Editing a nanobody against a Chloroflexota ABM domain-containing protein

Target sequence: MGIRLVVSMQALPGKREVFIEESRQNAARVQNEKGCIEFKYLQDIEDPDNFILLENWADQESLELHWEGLRSRPPRSEEIRIMHGMERYEYTEGN

Starting nanobody: QVQLVESGGGSVQAGGSLRLSCAASGSTIRDLEMGWFRQAPGKEREGVAALIPFSGKTYYANSVKGRFTVSLDNAKNTVYLQMNSLKPEDTALYYCAAVFVKFGGGGRPSGYQYWGQGTQVTVSA

The target site spans a helical stretch, including E64, W67, E68 and R71, and strands carrying V7, M83, G85, M86 and R88. Numbering is sequential along each chain, not an antibody scheme. All structures and outcomes here are computed, so read them as predictions rather than measurements. Every edit is in the binder, and each trial is compared with the baseline, the best design so far.

If we swap in R30→F and F54→N, does the binder hold on differently? R30 in CDR1 salt-bridges target E90, while F54 in CDR2 lies against target E64, W67 and E68.

Result: Yes, its predicted hold is far weaker. No reliable placement emerges. Losing the charge pair, the aromatic packing or both could be responsible.

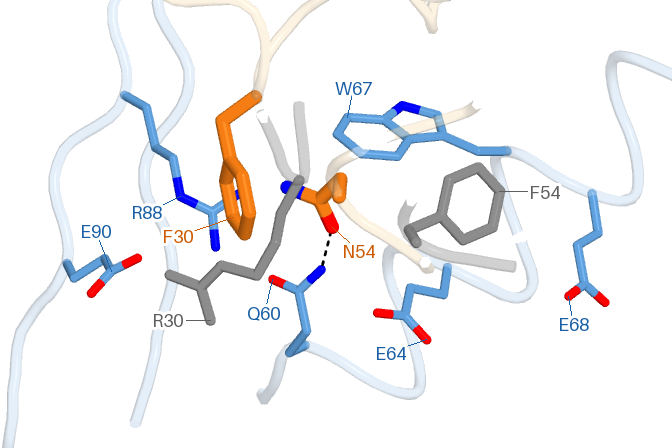
R30→F and F54→N, old side chains gray and new orange, with target residues including W67, E68 and E90 in blue. Only one of the repeated predictions is pictured each time, with dashes for its possible hydrogen bonds; only those that persist from model to model count as bonds in the text.

Would the binder bind better or worse after R30→M and D31→Y? R30 pairs with target E90; D31 salt-bridges target R88 and touches W67 and M86.

Result: Far worse, by prediction. The binding arrangement is uncertain, plausibly because neither replacement carries the charge those bridges need.

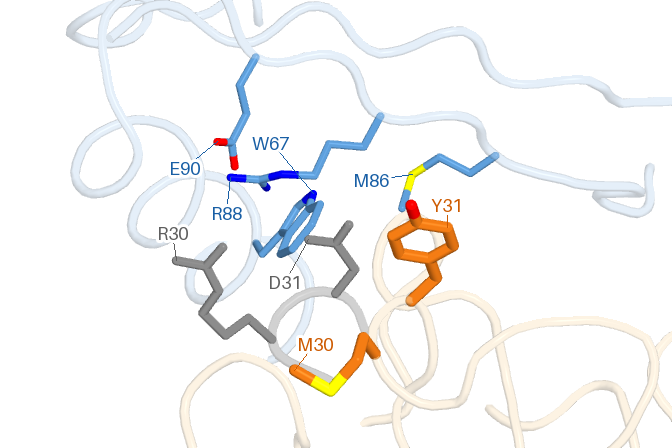
R30→M and D31→Y near target W67, M86, R88 and E90.

Are S55→H and F103→M bad news for binding? S55 in CDR2 grazes target E68, and F103 in CDR3 covers target V7, M83 and G85.

Result: Yes, predicted binding suffers. H55 hydrogen-bonds to target E68, but M103 meets target R81 and M83, leaving V7 and G85. A flexible chain may cover this patch less well than a ring.

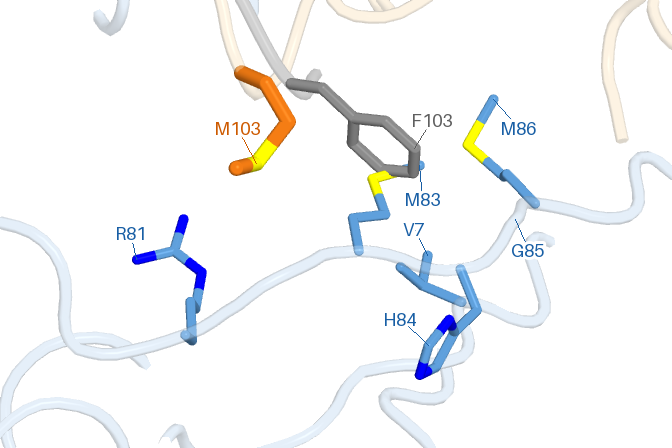
F103→M with target V7, R81, M83 and G85.

Are R30→I and D31→E a help, a hindrance or neither? The original residues pair with target E90 and R88, respectively.

Result: A large predicted hindrance, with no dependable structure. Keeping position 31 negative is not enough here: glutamate may be too long, or losing R30 may be costly.

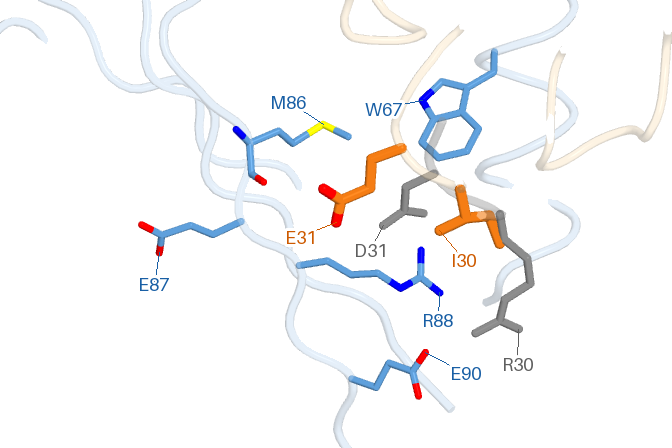
R30→I and D31→E beside target W67, R88 and E90.

What's the likely effect of Y59→R and K102→P? Y59 in CDR2 hydrogen-bonds to target R71; K102 in CDR3 touches target V7 and salt-bridges E55.

Result: Likely a gain in binding, and both edits enter the baseline. R59 has no lasting target contact, while P102 rests against target W67 and M86. Proline may suit these nonpolar neighbors and stiffen the loop, though neither edit is tested alone.

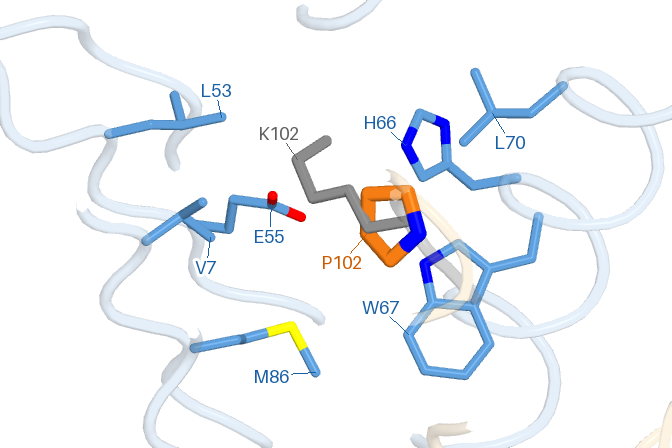
K102→P among target V7, E55, W67 and M86.

Should I expect F100→R and P102→Y to boost binding? In CDR3, F100 lies over target G85 and M86, and P102 meets target W67 and M86.

Result: No, expect a steep decline. The complex cannot be modeled reliably. Arginine may be too polar for this surface, and tyrosine too bulky.

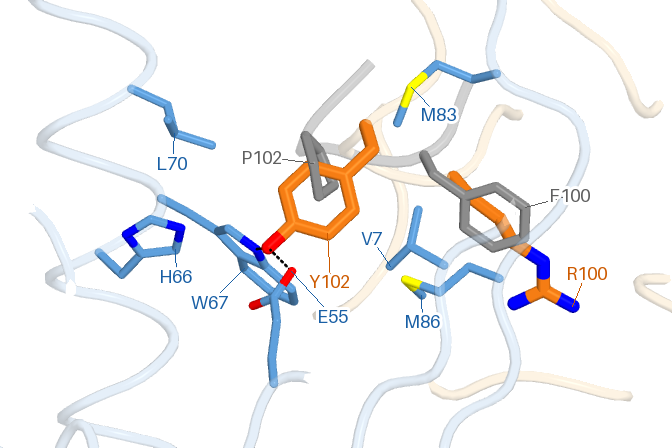
F100→R and P102→Y near target W67, M83 and M86.

If we swap in F103→D and S110→Y, does the hold change? F103 covers target V7, M83 and G85; S110, also in CDR3, brushes target E78.

Result: Not really; predicted binding is similar, and the baseline stays. D103 salt-bridges target R81, both D103 and binder F100 touch target M83, and Y110 finds no steady partner. The new charge pair may offset the lost ring.

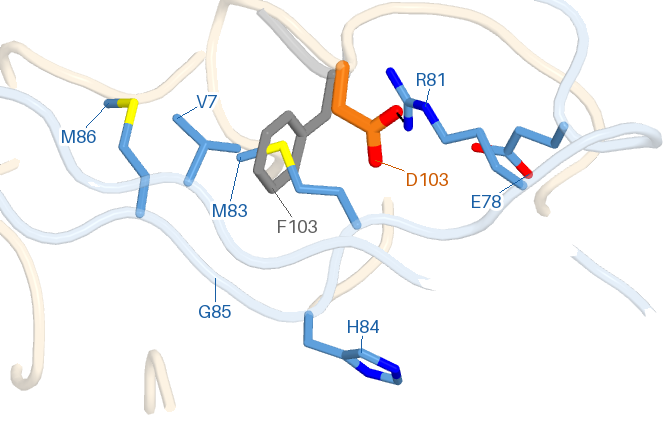
F103→D with target V7, R81 and M83.

Would binding be better or worse after I52→W and F103→Y? I52 in CDR2 leans on target R71, and F103 on target V7, M83 and G85.

Result: Far worse in the model. W52 touches target W67, E68 and R71 and hydrogen-bonds to E68, while Y103 trades target V7 and G85 for R81. The added helix contacts may not repay the disturbed strand packing.

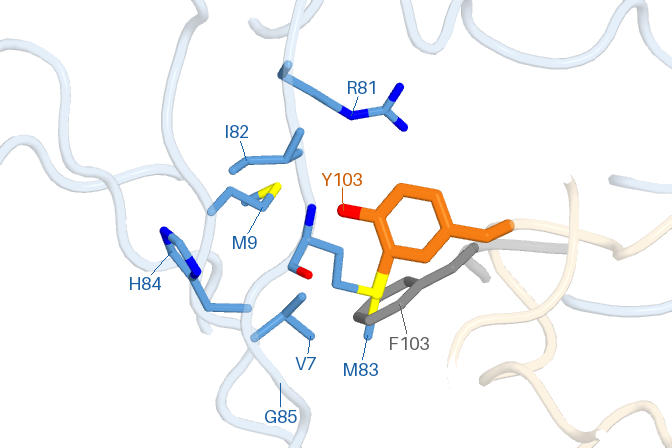
F103→Y beside target V7, R81, M83 and G85.

Are R30→M and D31→W bad news? In this baseline, R30 touches target Q60 and salt-bridges E64, while D31 still pairs with target R88.

Result: Yes, predicted binding suffers badly, and the binder's placement is unclear. Removing both charges while adding a large ring probably disrupts CDR1's fit.

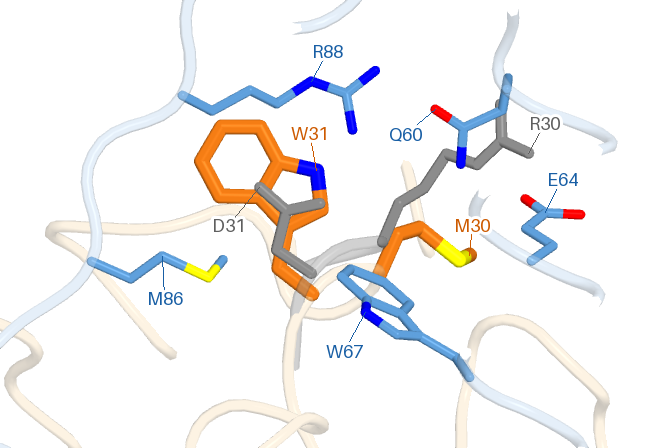
R30→M and D31→W near target Q60, E64 and R88.

What is the verdict on F100→I and G111→L? F100 covers target G85 and M86; G111 in CDR3 has no regular target contact.

Result: A large predicted hindrance. I100 keeps the same partners and L111 only skims target E78, so the contacts do not explain the drop. The flat ring or glycine's flexibility might matter.

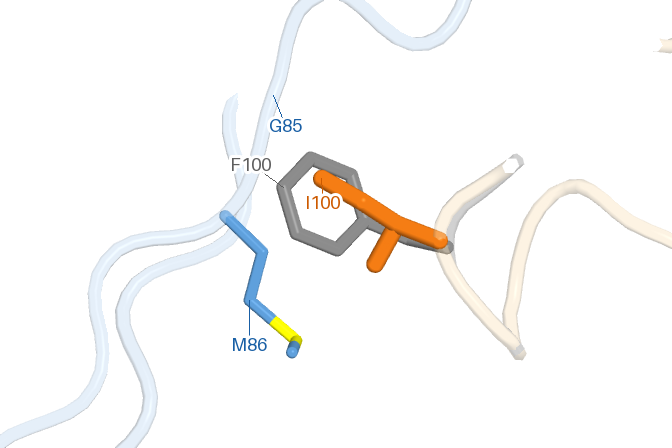
F100→I over target G85 and M86.

What's the likely effect of F54→K and G105→V? F54 lies against target E64, W67 and E68, and G105 in CDR3 grazes target P75.

Result: Likely a large loss in binding. Neither new residue keeps a target contact. Binder R108 gains a salt bridge to target E78, but binder R30 approaches the like-charged target R88. Despite nearby acids, lysine seems a poor substitute for the ring.

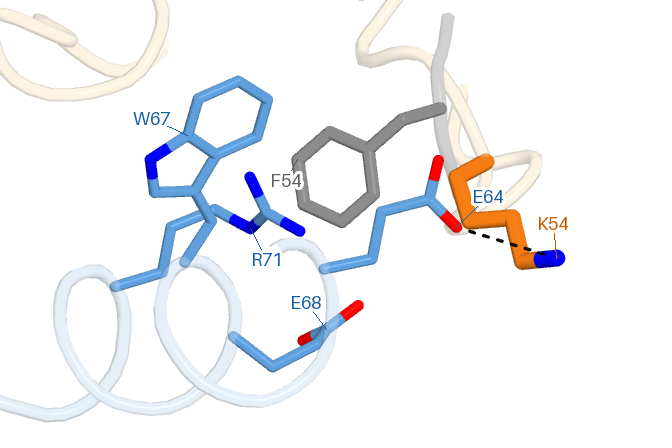
F54→K with target E64, W67, E68 and R71.

Should I expect a boost from E33→A and F103→Y? E33 in CDR1 lightly contacts target R71; F103 sits on target V7, M83 and G85.

Result: No, expect a sharp decline, with no trustworthy arrangement to inspect. Possible causes are the missing acid near target R71 and the added hydroxyl on a nonpolar patch.

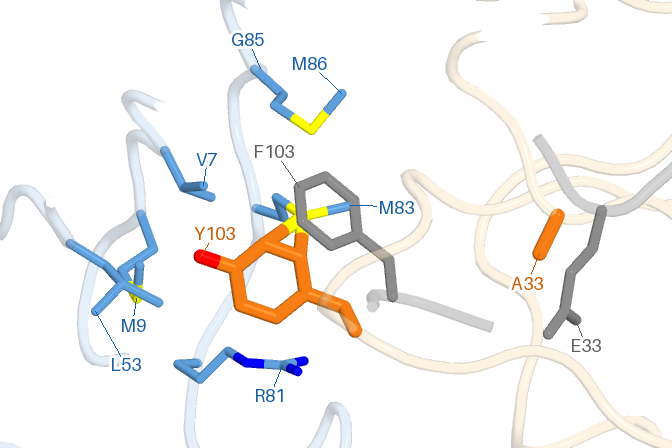
E33→A and F103→Y with target V7, R81, M83 and G85.

If we swap in F54→A and V101→A, does the binder hold on differently? F54 spans target E64, W67 and E68, and V101 in CDR3 also touches W67.

Result: Yes, its predicted hold weakens. A54 reaches only target E64, although A101 retains target W67 and binder E33 now presses against target R71. Reduced helix coverage is a plausible cause.

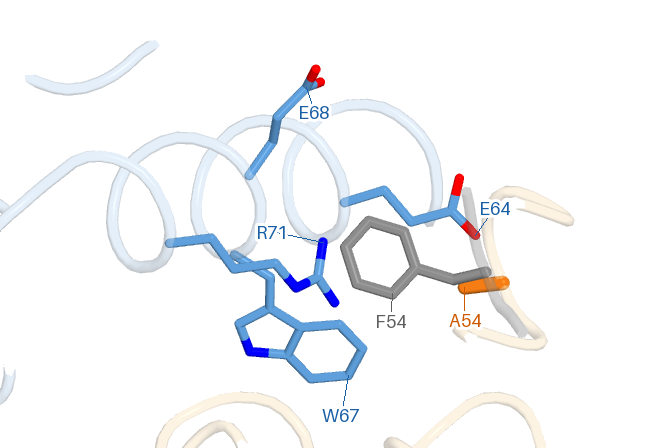
F54→A beside target E64, W67 and E68.

Would binding be better or worse after F54→Y and G111→T? F54 contacts target E64, W67 and E68; G111 has no steady partner.

Result: Better, by prediction, and both edits join the baseline. Y54 keeps the ring's contacts and adds a hydrogen bond to target E68, while T111 just brushes target E78. The new bond is a reasonable explanation, but threonine may contribute.

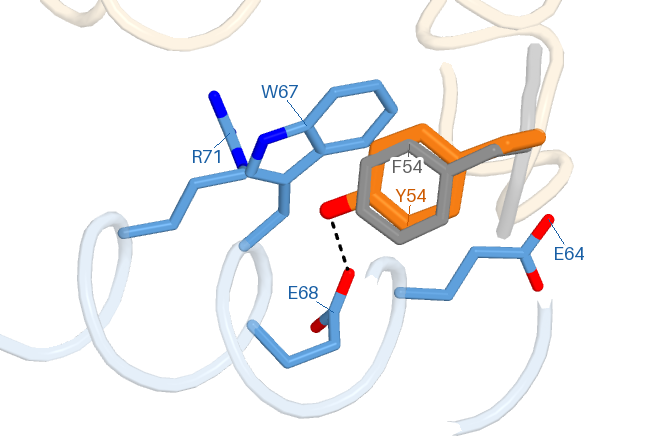
F54→Y with target E64, W67, E68 and R71.

Are Y54→F and F100→V bad news? Y54 hydrogen-bonds to target E68, and F100 covers target G85 and M86.

Result: Yes, predicted binding falls sharply. F54 lacks the hydrogen bond, and V100 loses target G85. These losses apparently outweigh new contacts with target R71 from binder E33 and the V101 backbone.

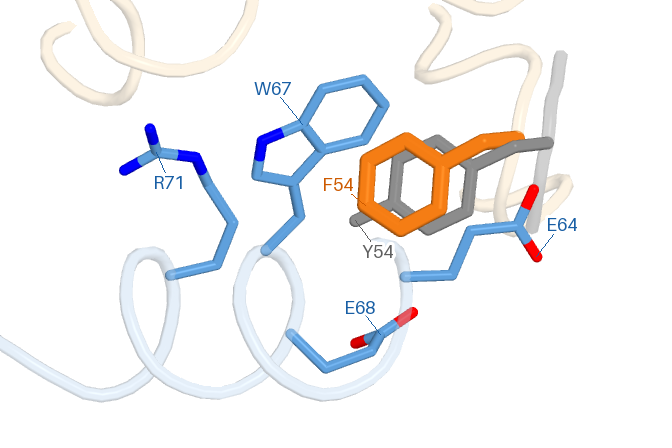
Y54→F near target E64, W67 and E68.

Are F103→I and Y114→K a help, a hindrance or neither? F103 touches target V7, M83 and G85; Y114 in CDR3 skims target H84 and G85.

Result: A large predicted hindrance. I103 misses target V7, K114 has no stable contact, and binder E33 loses a salt bridge to target R71. Isoleucine may lack the ring's reach, though either edit could unsettle the loop.

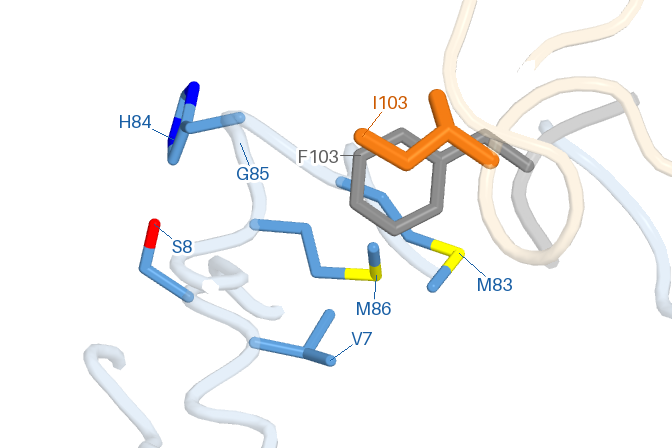
F103→I with target V7, M83 and G85.

What's the likely effect of D31→F and K57→R? D31 salt-bridges target R88, and K57 in CDR2 now salt-bridges target E68.

Result: Likely a large loss in binding, with the geometry unresolved. Arginine preserves the positive charge, so losing aspartate is the stronger suspect, though the edits are not separated.

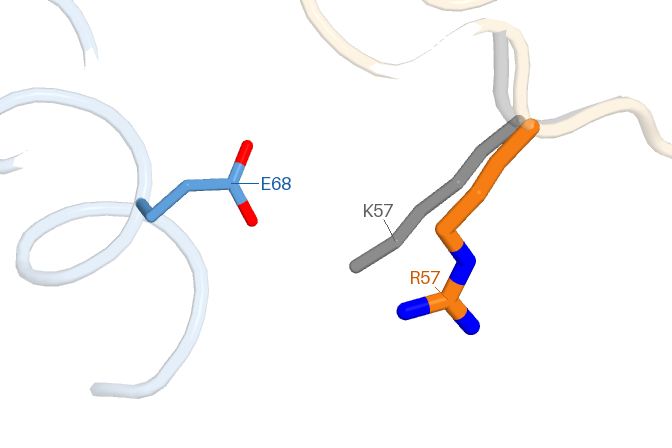
K57→R beside target E68, with the variant overlaid on the baseline's pose.

The best design carries Y59→R, K102→P, F54→Y and G111→T. It is predicted to bind far better than the start, with moderate confidence in its modeled interface.

Final nanobody: QVQLVESGGGSVQAGGSLRLSCAASGSTIRDLEMGWFRQAPGKEREGVAALIPYSGKTRYANSVKGRFTVSLDNAKNTVYLQMNSLKPEDTALYYCAAVFVPFGGGGRPSTYQYWGQGTQVTVSA

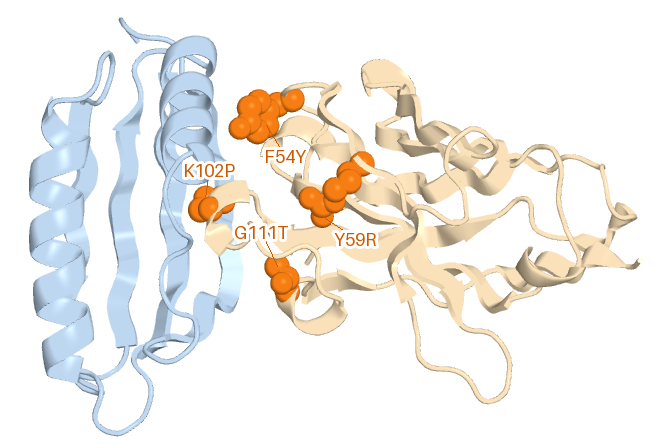
The final complex, target pale blue and binder pale orange, with side chains changed from the start as orange spheres.

The predictions favor a nonpolar CDR3 core: F100 over target G85 and M86, V101 and compact P102 against target W67, and F103 across target V7, M83 and G85. Aspartate at 103 appears tolerable, perhaps because it pairs with target R81. Along the helix, they favor an aromatic residue at binder position 54, especially tyrosine hydrogen-bonded to target E68.

Around this core, they favor complementary charges: binder D31 with target R88, binder E33 with target R71, and binder K57 with target E68. They argue against replacing D31, removing the rings at 54 or 100, or putting methionine, isoleucine or tyrosine at 103. Because every trial pairs two edits, each single-position preference remains an inference.